Interviewer: The target is a bacterial DNA-binding protein: MEDMSNHAGNRAMTIGTNLRRYREAKGLTQQAVWEAAAISKSSYTSYEAGRGMPSADKVVSLAQVLGTTTDELLLEPSEMVVSQDMLPILRRFEALPVDIRNQAKIALKGVLFGYEQEALR

The starting minibinder is: SKEQREKVASYMKESLNRFEKLAELLKTKENLKDLLKLIKFAIRIFSIIYERRNNEEYKKILEETKKLYEEVEKRVKS

Folding the sequences together gives this model.
């Protein structure tokens, strides 16, 4: 049966799962998080439930509150496991001109998307 | 599906093209050593992709990526 699993709804579920995981790892309540991020209770509880997609600025705020990165909130755990060895290298490349940073980002993104697409069969 | 394999090959080829561009742009041995680590990671992943499906285009891109690794490695060692 074909599923709509590859649209915005799946991304919202991924973000919700990651929000809960990072929040619980820090021992924070949902209330502590939404207050620190200046997000309404209803919006935040919806995000953790996978029922809403936070805007880009809200993802940044949540990453800051949870002490993590926007990529860690957005990515599936399997994508993170495959790429973890490369994070320190990408961090060093951040000090380089923007076009070099962009090339490295696109290169790694292609590797991960290729792997992910083959794994999805 | 054939469309899925073409999409996978497209992602692999785009990554290779970007690694080639990085090899052109990066000048110091330190940055080239980091590039080698990125390319080696890509070779590992592309090898897994090829093992899962014996596709001729996957094989071609994998071999080209290995060739690029060797070319950059020579620049680091010289």
């Amino acid at each position: 049966m074909e599923d709509m699993s590859n649209h915005a709804g799946n991304r919202a579920m991924t973000i919700g799962t990651n929000l809960r995981r990072y929040r619980e790892a820090k021992g924070l309540t949902q209330q502590a998080v939404w207050e620190a991020a200046a997000i309404s209770k209803s919006s935040y509880t919806s995000y953790e439930a996978g029922r809403g997609m936070p805007s880009a600025d809200k993802v940044v705020s949540l990453a800051q509150v949870l002490g993590t990165t926007t990529d860690e909130l957005l990515l599936e755990p399997s994508e993170m496991v495959v790429s973890q060895d490369m994070l320190p290298i990408l961090r060093r490349f951040e000090a380089l001109p923007v076009d070099i940073r962009n090339q490295a980002k696109i290169a790694l993104k292609g590797v991960l998307f290729g792997y992910e697409q083959e794994a999805l069969r | 599906s054939k469309e899925q394999r073409e999409k996978v090959a497209s992602y692999m080829k785009e990554s290779l093209n970007r690694f080639e561009k990085l090899a052109e742009l990066l000048k110091t041995k330190e940055n080239l050593k980091d590039l080698l680590k990125l390319i080696k990671f890509a070779i590992r992943i592309f090898s897994i992709i090829y093992e899962r499906r014996n596709n001729e285009e996957y094989k071609k891109i994998l071999e080209e990526t290995k060739k690029l690794y060797e070319e950059v490695e020579k620049r680091v060692k010289s």

Designer: All structures and binding effects here are computed estimates, with no experimental test behind them.

Interviewer: The first variant makes Q4N and Y11H in the binder's first helix. Q4 hydrogen-bonds to the backbone of target Q117, and Y11 lies across target G110, F113, G114 and Q117. Is the pair harmful or helpful?

Designer: Helpful, the predictions suggest, so it becomes the running best. N4 only grazes the target, H11 keeps target G110 and F113, and binder K7 now meets F113. These contacts don't explain the gain.

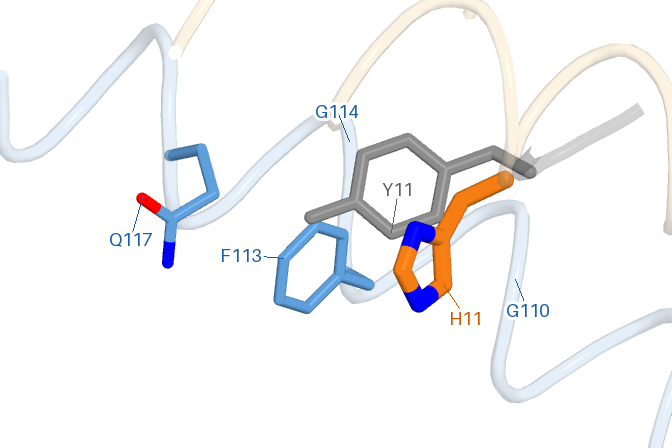
Y11H beside target G110, F113, G114 and Q117, with the old side chain gray, the new one orange and target residues blue. These views use one predicted model apiece and draw its polar contacts as dashes; the text goes by what most predictions agree on, which may be fewer bonds.

Interviewer: How does binding shift, if at all, with H11F and F19S? H11 touches target G110 and F113, and F19 covers target A107 and V111.

Designer: Predicted binding shifts sharply downward, and the binder has no reliable placement. I suspect that small, polar serine leaves a hydrophobic patch uncovered, though H11F could contribute.

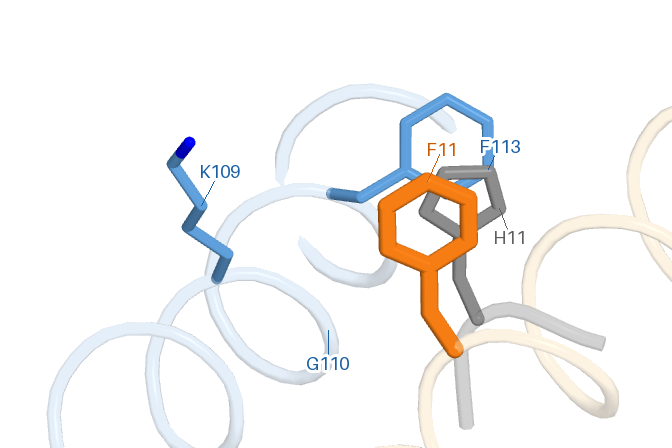
H11F near target K109, G110 and F113.

Interviewer: Take L25F, N31L, R44F and R52K. On the target, L25 touches I100, N31 brushes F93 and L96, R44 grazes V81, and R52 meets A119. Does this variant hold on as well as the running best?

Designer: Yes, about as well in the model, so the running best stays. F25 and K52 keep the same partners, L31 rests on target L96, and F44 reaches target Y22, P77 and M80. The added hydrophobic contact brings no clear benefit.

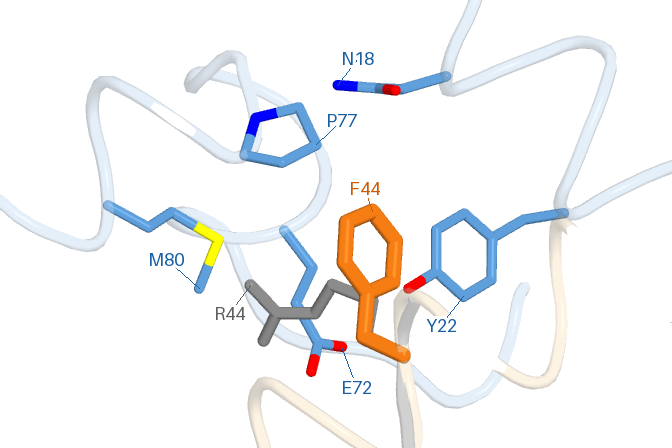
R44F with target N18, Y22, E72, P77 and M80.

Interviewer: R18 hydrogen-bonds to target Q103 and lies along I106 and A107, while A42 skims target V111. Briefly, how do R18T and A42M change binding?

Designer: They erode predicted binding severely, leaving no trustworthy pose. Methionine may be too large for alanine's space, and branched threonine may suit the first helix poorly.

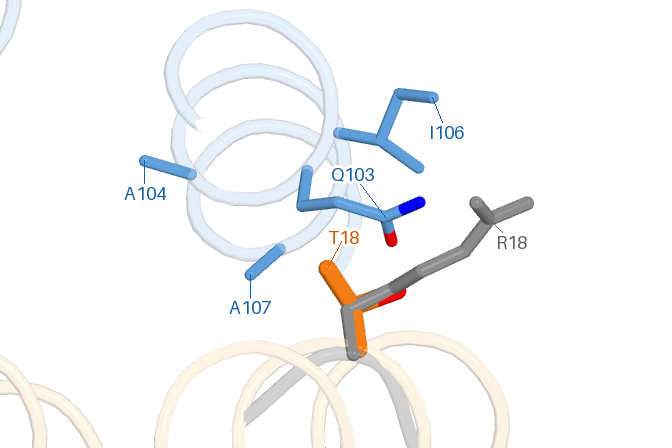
R18T near target Q103, A104, I106 and A107.

Interviewer: Loop residue L26 touches target F93 and I100, and F46 in the second helix touches target V111. Are L26F and F46Y favourable or unfavourable?

Designer: Strongly unfavourable, by prediction, with the binder's position unresolved. Both sites are hydrophobic and may be closely fitted, with little room for a ring at 26 or a hydroxyl at 46.

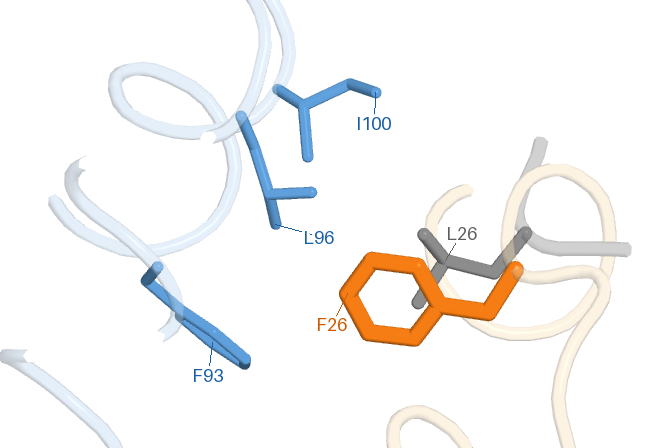
L26F beside target F93, L96 and I100.

Interviewer: Are S1T, L22E, L26E and R52N harmful or helpful? S1 has no stable partner. On the target, L22 contacts I100, Q103 and A104, L26 contacts F93 and I100, and R52 contacts A119.

Designer: Very harmful, apparently: the model finds no convincing complex. A likely cause is the cost of burying charged glutamates where leucines cover a largely nonpolar surface.

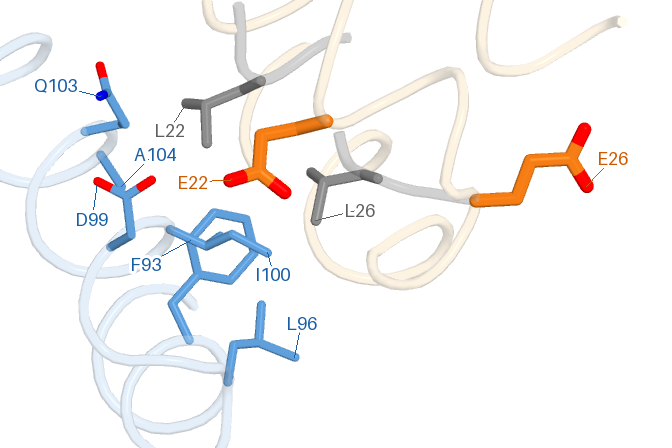
L22E and L26E near target F93, L96, D99, I100, Q103 and A104.

Interviewer: S15 hydrogen-bonds to the target backbone at A107 and V111, and R18 to target Q103. Which way, if any, does binding shift with S15A and R18A?

Designer: It shifts upward in the predictions, and both alanines enter the running best. Those hydrogen bonds go, but A15 nestles against target A107 and G110, and A18 against I106 and A107. Alanine favors helices, and its small size probably lets the two helices lie close together.

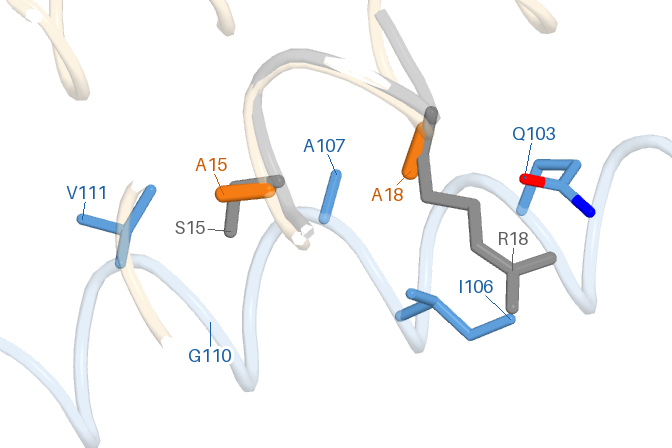
S15A and R18A with target Q103, I106, A107, G110 and V111.

Interviewer: Consider V8I, F19L, A42L and I45W. V8 touches target G114, Q117 and E118. F19, A42 and I45 surround target V111, with F19 also meeting A107 and I45 meeting Y115. Does the variant hold on as well?

Designer: No, it is expected to hold far less well, and no dependable pose emerges. Reshaping so many side chains around target V111 plausibly spoils the fit, although all are hydrophobic.

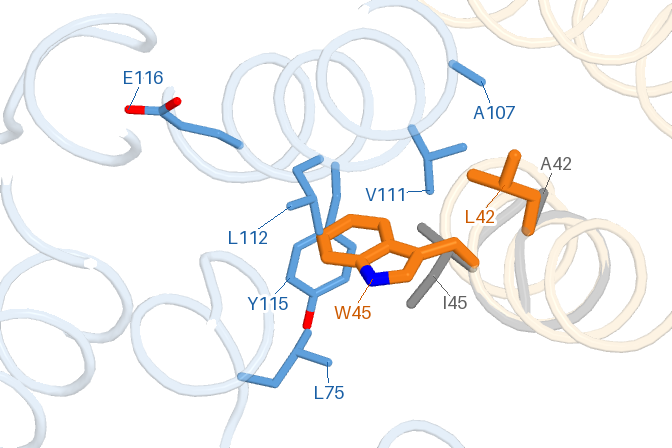
I45W and A42L near target L75, A107, V111, L112, Y115 and E116.

Interviewer: What do N4R, L38M, I49M and R53E do to binding? On the target, N4 now hydrogen-bonds to Q117, L38 contacts M86, I89 and F93, I49 contacts G114, Y115 and E118, and R53 forms a salt bridge with E118.

Designer: They erode computed binding heavily. M38 keeps its partners, but R4 only brushes target Q117, M49 retains just G114, and E53 has no lasting contact. Binder V8 loses target Q117 and E118 too. Reversing the charge beside E118 may loosen this whole end.

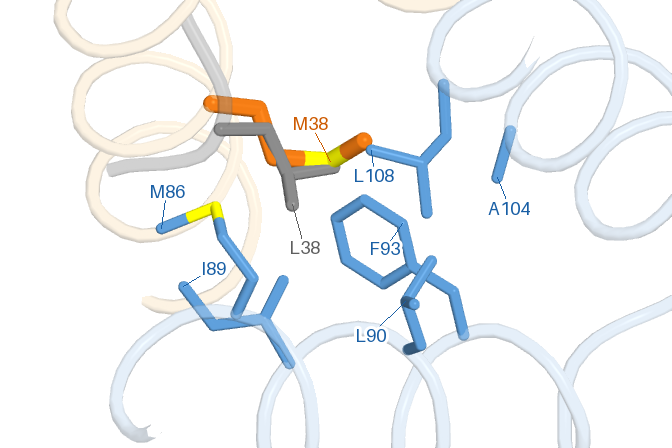
L38M among target M86, I89, L90, F93, A104 and L108.

Interviewer: Are N4F, L35M, A42L and I45M favourable or unfavourable? N4 bonds to target Q117, L35 and A42 lightly touch target F93 and V111 respectively, and I45 rests on target V111 and Y115.

Designer: Highly unfavourable in the model, which cannot settle on a placement. Enlarging A42 is again a suspect, though it never changes alone.

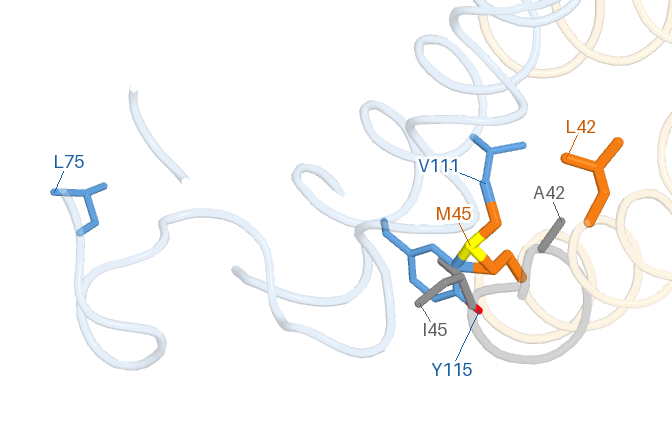
I45M and A42L near target L75, V111 and Y115.

Interviewer: Are L22V, L26I, L38N and Y58N harmful or helpful? L22 and L26 share target I100, L38 sits against target M86, I89 and F93, and Y58 in the third helix hydrogen-bonds to target E118.

Designer: Very harmful, according to the prediction, with no credible pose. Asparagine at 38 puts a polar amide against a greasy patch, and at 58 it is probably too short to reach target E118.

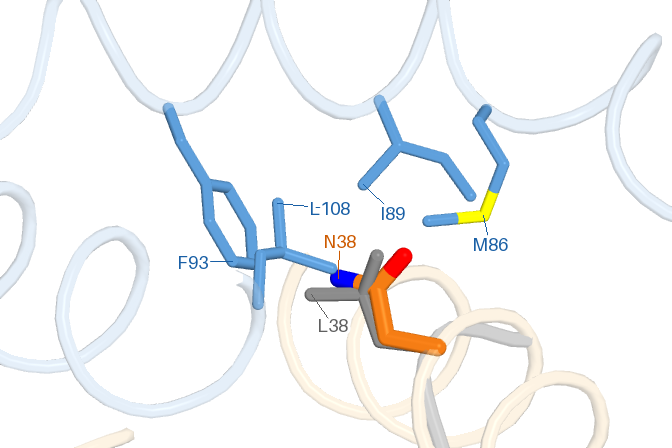
L38N near target M86, I89, F93 and L108.

Interviewer: How does binding shift with A18V, F19I, K21H and D34S? A18 and F19 meet target A107, K21 touches target Q103, and D34 lies against target I89 and F93 while pairing with R92.

Designer: Modelled binding shifts far downward, and the docking becomes uncertain. Serine cannot make the salt bridge, and valine and isoleucine branch near the backbone, which may crowd the closely set helices.

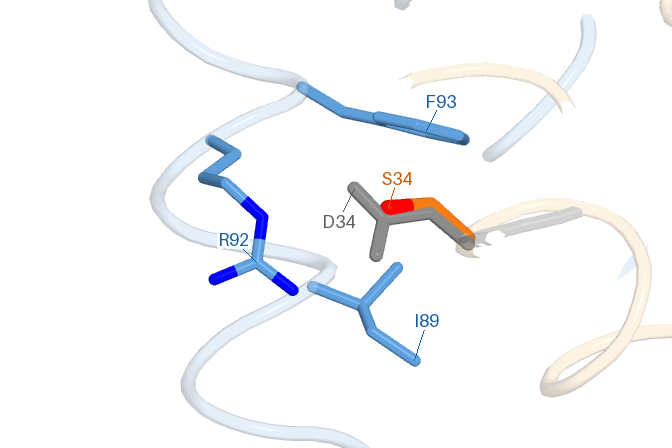
D34S near target I89, R92 and F93.

Interviewer: F41 contacts target S83, M86, V111 and L112, and R52 now hydrogen-bonds to target Y115. With F41M and R52H, does the binder hold on as well?

Designer: No, it is predicted to hold less well. M41 touches only target V82 and M86, while H52 trades target Y115 for A119. Methionine seemingly cannot span the hydrophobic surface as the ring does, and the lost hydrogen bond may also matter.

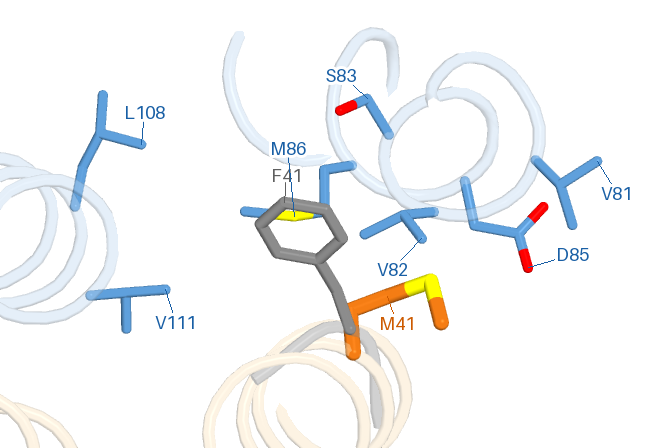
F41M with target V81, V82, S83, D85, M86, L108 and V111.

Interviewer: L25 lies against target D99 and I100, and R52 against target Y115. How do L25R and R52D change binding?

Designer: They greatly erode predicted binding. R25 gains a salt bridge to target D99, and D52 moves to target S55 and the backbone of A56. But binder V8 loses target G114, Q117 and E118, suggesting a rearrangement that costs more than the new bonds repay.

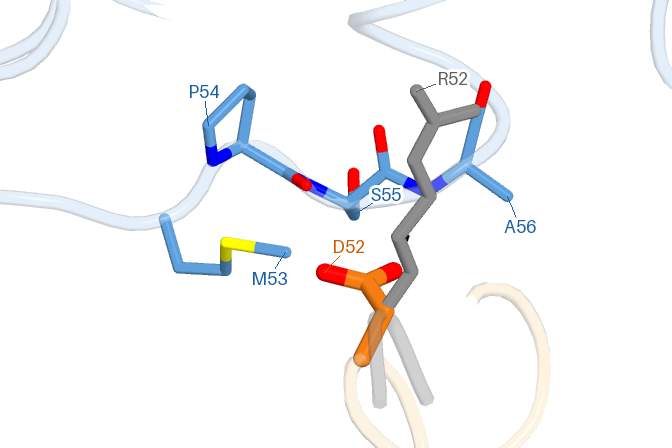
R52D with target M53, P54, S55 and A56.

Interviewer: Are I45W and R52W favourable or unfavourable? I45 touches target V111 and Y115, and R52 bonds to that same tyrosine.

Designer: Unfavourable, the model indicates. W45 adds target D71 and L74, and W52 spreads over target M53, A56, L74, Y115 and E118, bonding to the backbone of P54. Yet binder H11 loses target G110, so the bulky rings may gain surface by disturbing the central fit.

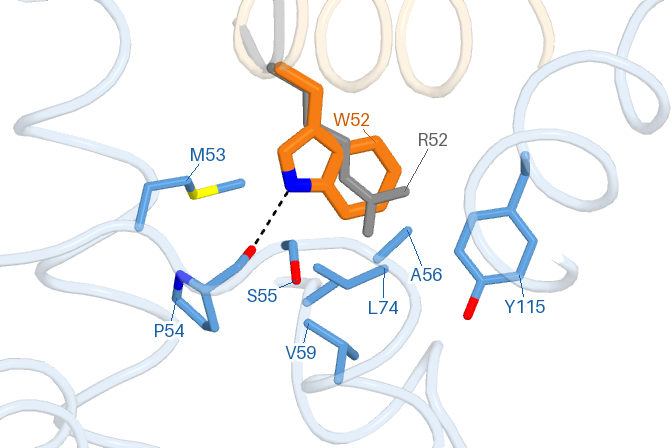
R52W with target M53, P54, S55, A56, V59, L74 and Y115.

Interviewer: Are H11Q, E14Y, N31D and A42K harmful or helpful? On the target, H11 covers G110, F113 and G114, E14 touches I106, N31 grazes F93 and L96, and A42 skims V111.

Designer: Very harmful, it appears, as no well-defined complex is predicted. Lysine brings bulk and charge next to target V111, and glutamine lacks a ring to lay over the glycines. Either could be responsible.

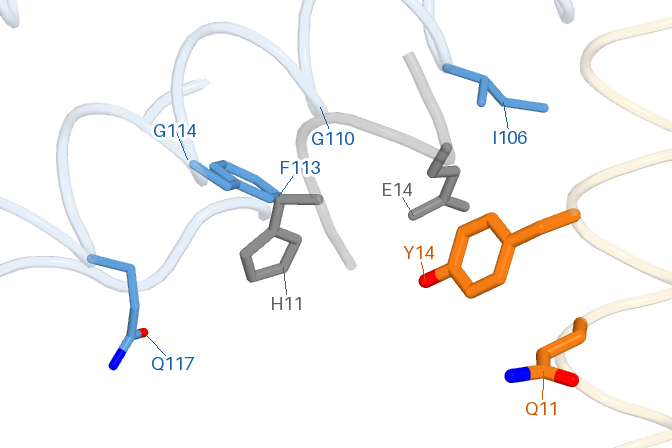
H11Q and E14Y near target I106, G110, F113, G114 and Q117.

Interviewer: How does binding shift with H11Y, N31Q, E51S and E56P? H11 and N31 have the contacts just described, while E51 and E56 have no regular target partner.

Designer: It shifts upward by prediction, and the running best takes all four. Y11 covers target G110, F113 and G114 and reaches Q117, and binder F41 gains target M80. Q31 only brushes target L96, while S51 and P56 make no steady contact. Tyrosine may help, but replacing it was part of an earlier gain, so the credit could lie elsewhere.

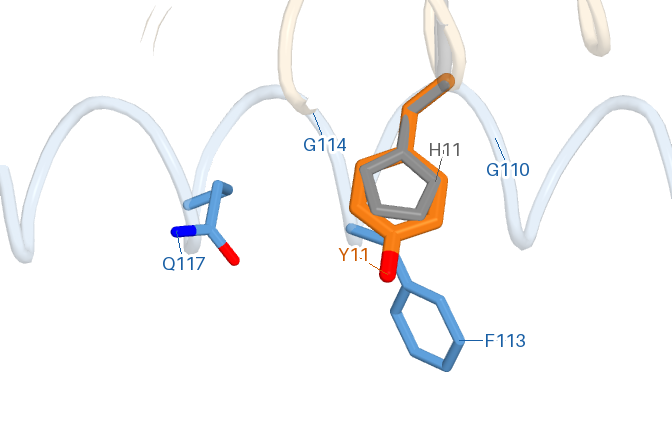
H11Y with target G110, F113, G114 and Q117.

Interviewer: A15 sits against target A107 and G110, and R52 bonds to target Y115. Does a variant with A15V and R52K hold on as well?

Designer: No, its predicted hold is far weaker, with no secure placement. R52K appeared in an earlier neutral variant, so I suspect valine is too bulky for the gap between the helices.

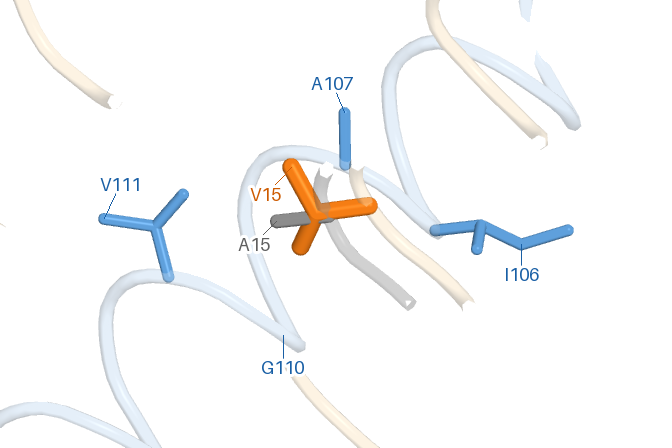
A15V beside target I106, A107, G110 and V111.

Interviewer: Which design is best overall?

Designer: The one carrying Q4N, S15A, R18A, N31Q, E51S and E56P, with Y11 restored. It has a confidently modelled interface and is predicted to bind far better than the start: SKENREKVASYMKEALNAFEKLAELLKTKEQLKDLLKLIKFAIRIFSIIYSRRNNPEYKKILEETKKLYEEVEKRVKS

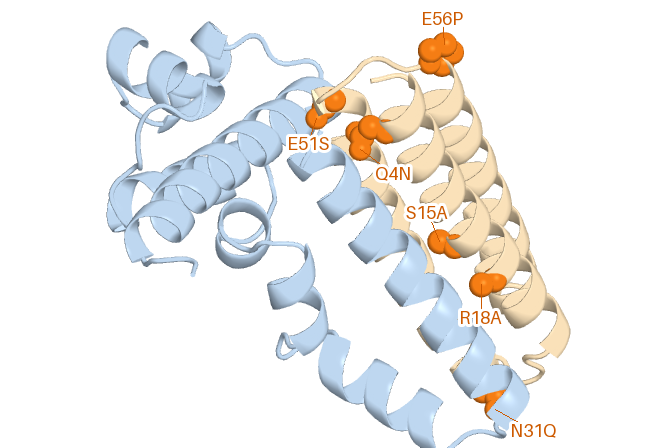
The final complex, with the target pale blue, the binder pale orange and side chains that differ from the start as orange spheres.

Interviewer: What does this target want from a binder?

Designer: The predictions favor a close, mostly hydrophobic fit along the target helix bearing A107, G110, V111 and G114. That means alanines at binder positions 15 and 18, a ring such as tyrosine at 11, and F19, I45 and F46 around target V111, with A42 kept small. Binder L22, L26, L38 and F41 cover the nonpolar surface that includes target M86, I89, F93 and I100. At the edges, the favored designs pair binder D34 with target R92, R52 with target Y115, and R53 and Y58 with target E118.

Since mutations always come in groups, individual roles remain inferences. Still, the predictions argue against bulk at 15 or 42, branching at 18, polar replacements in the hydrophobic patches, a negative charge facing target E118, and large rings added merely for extra contact.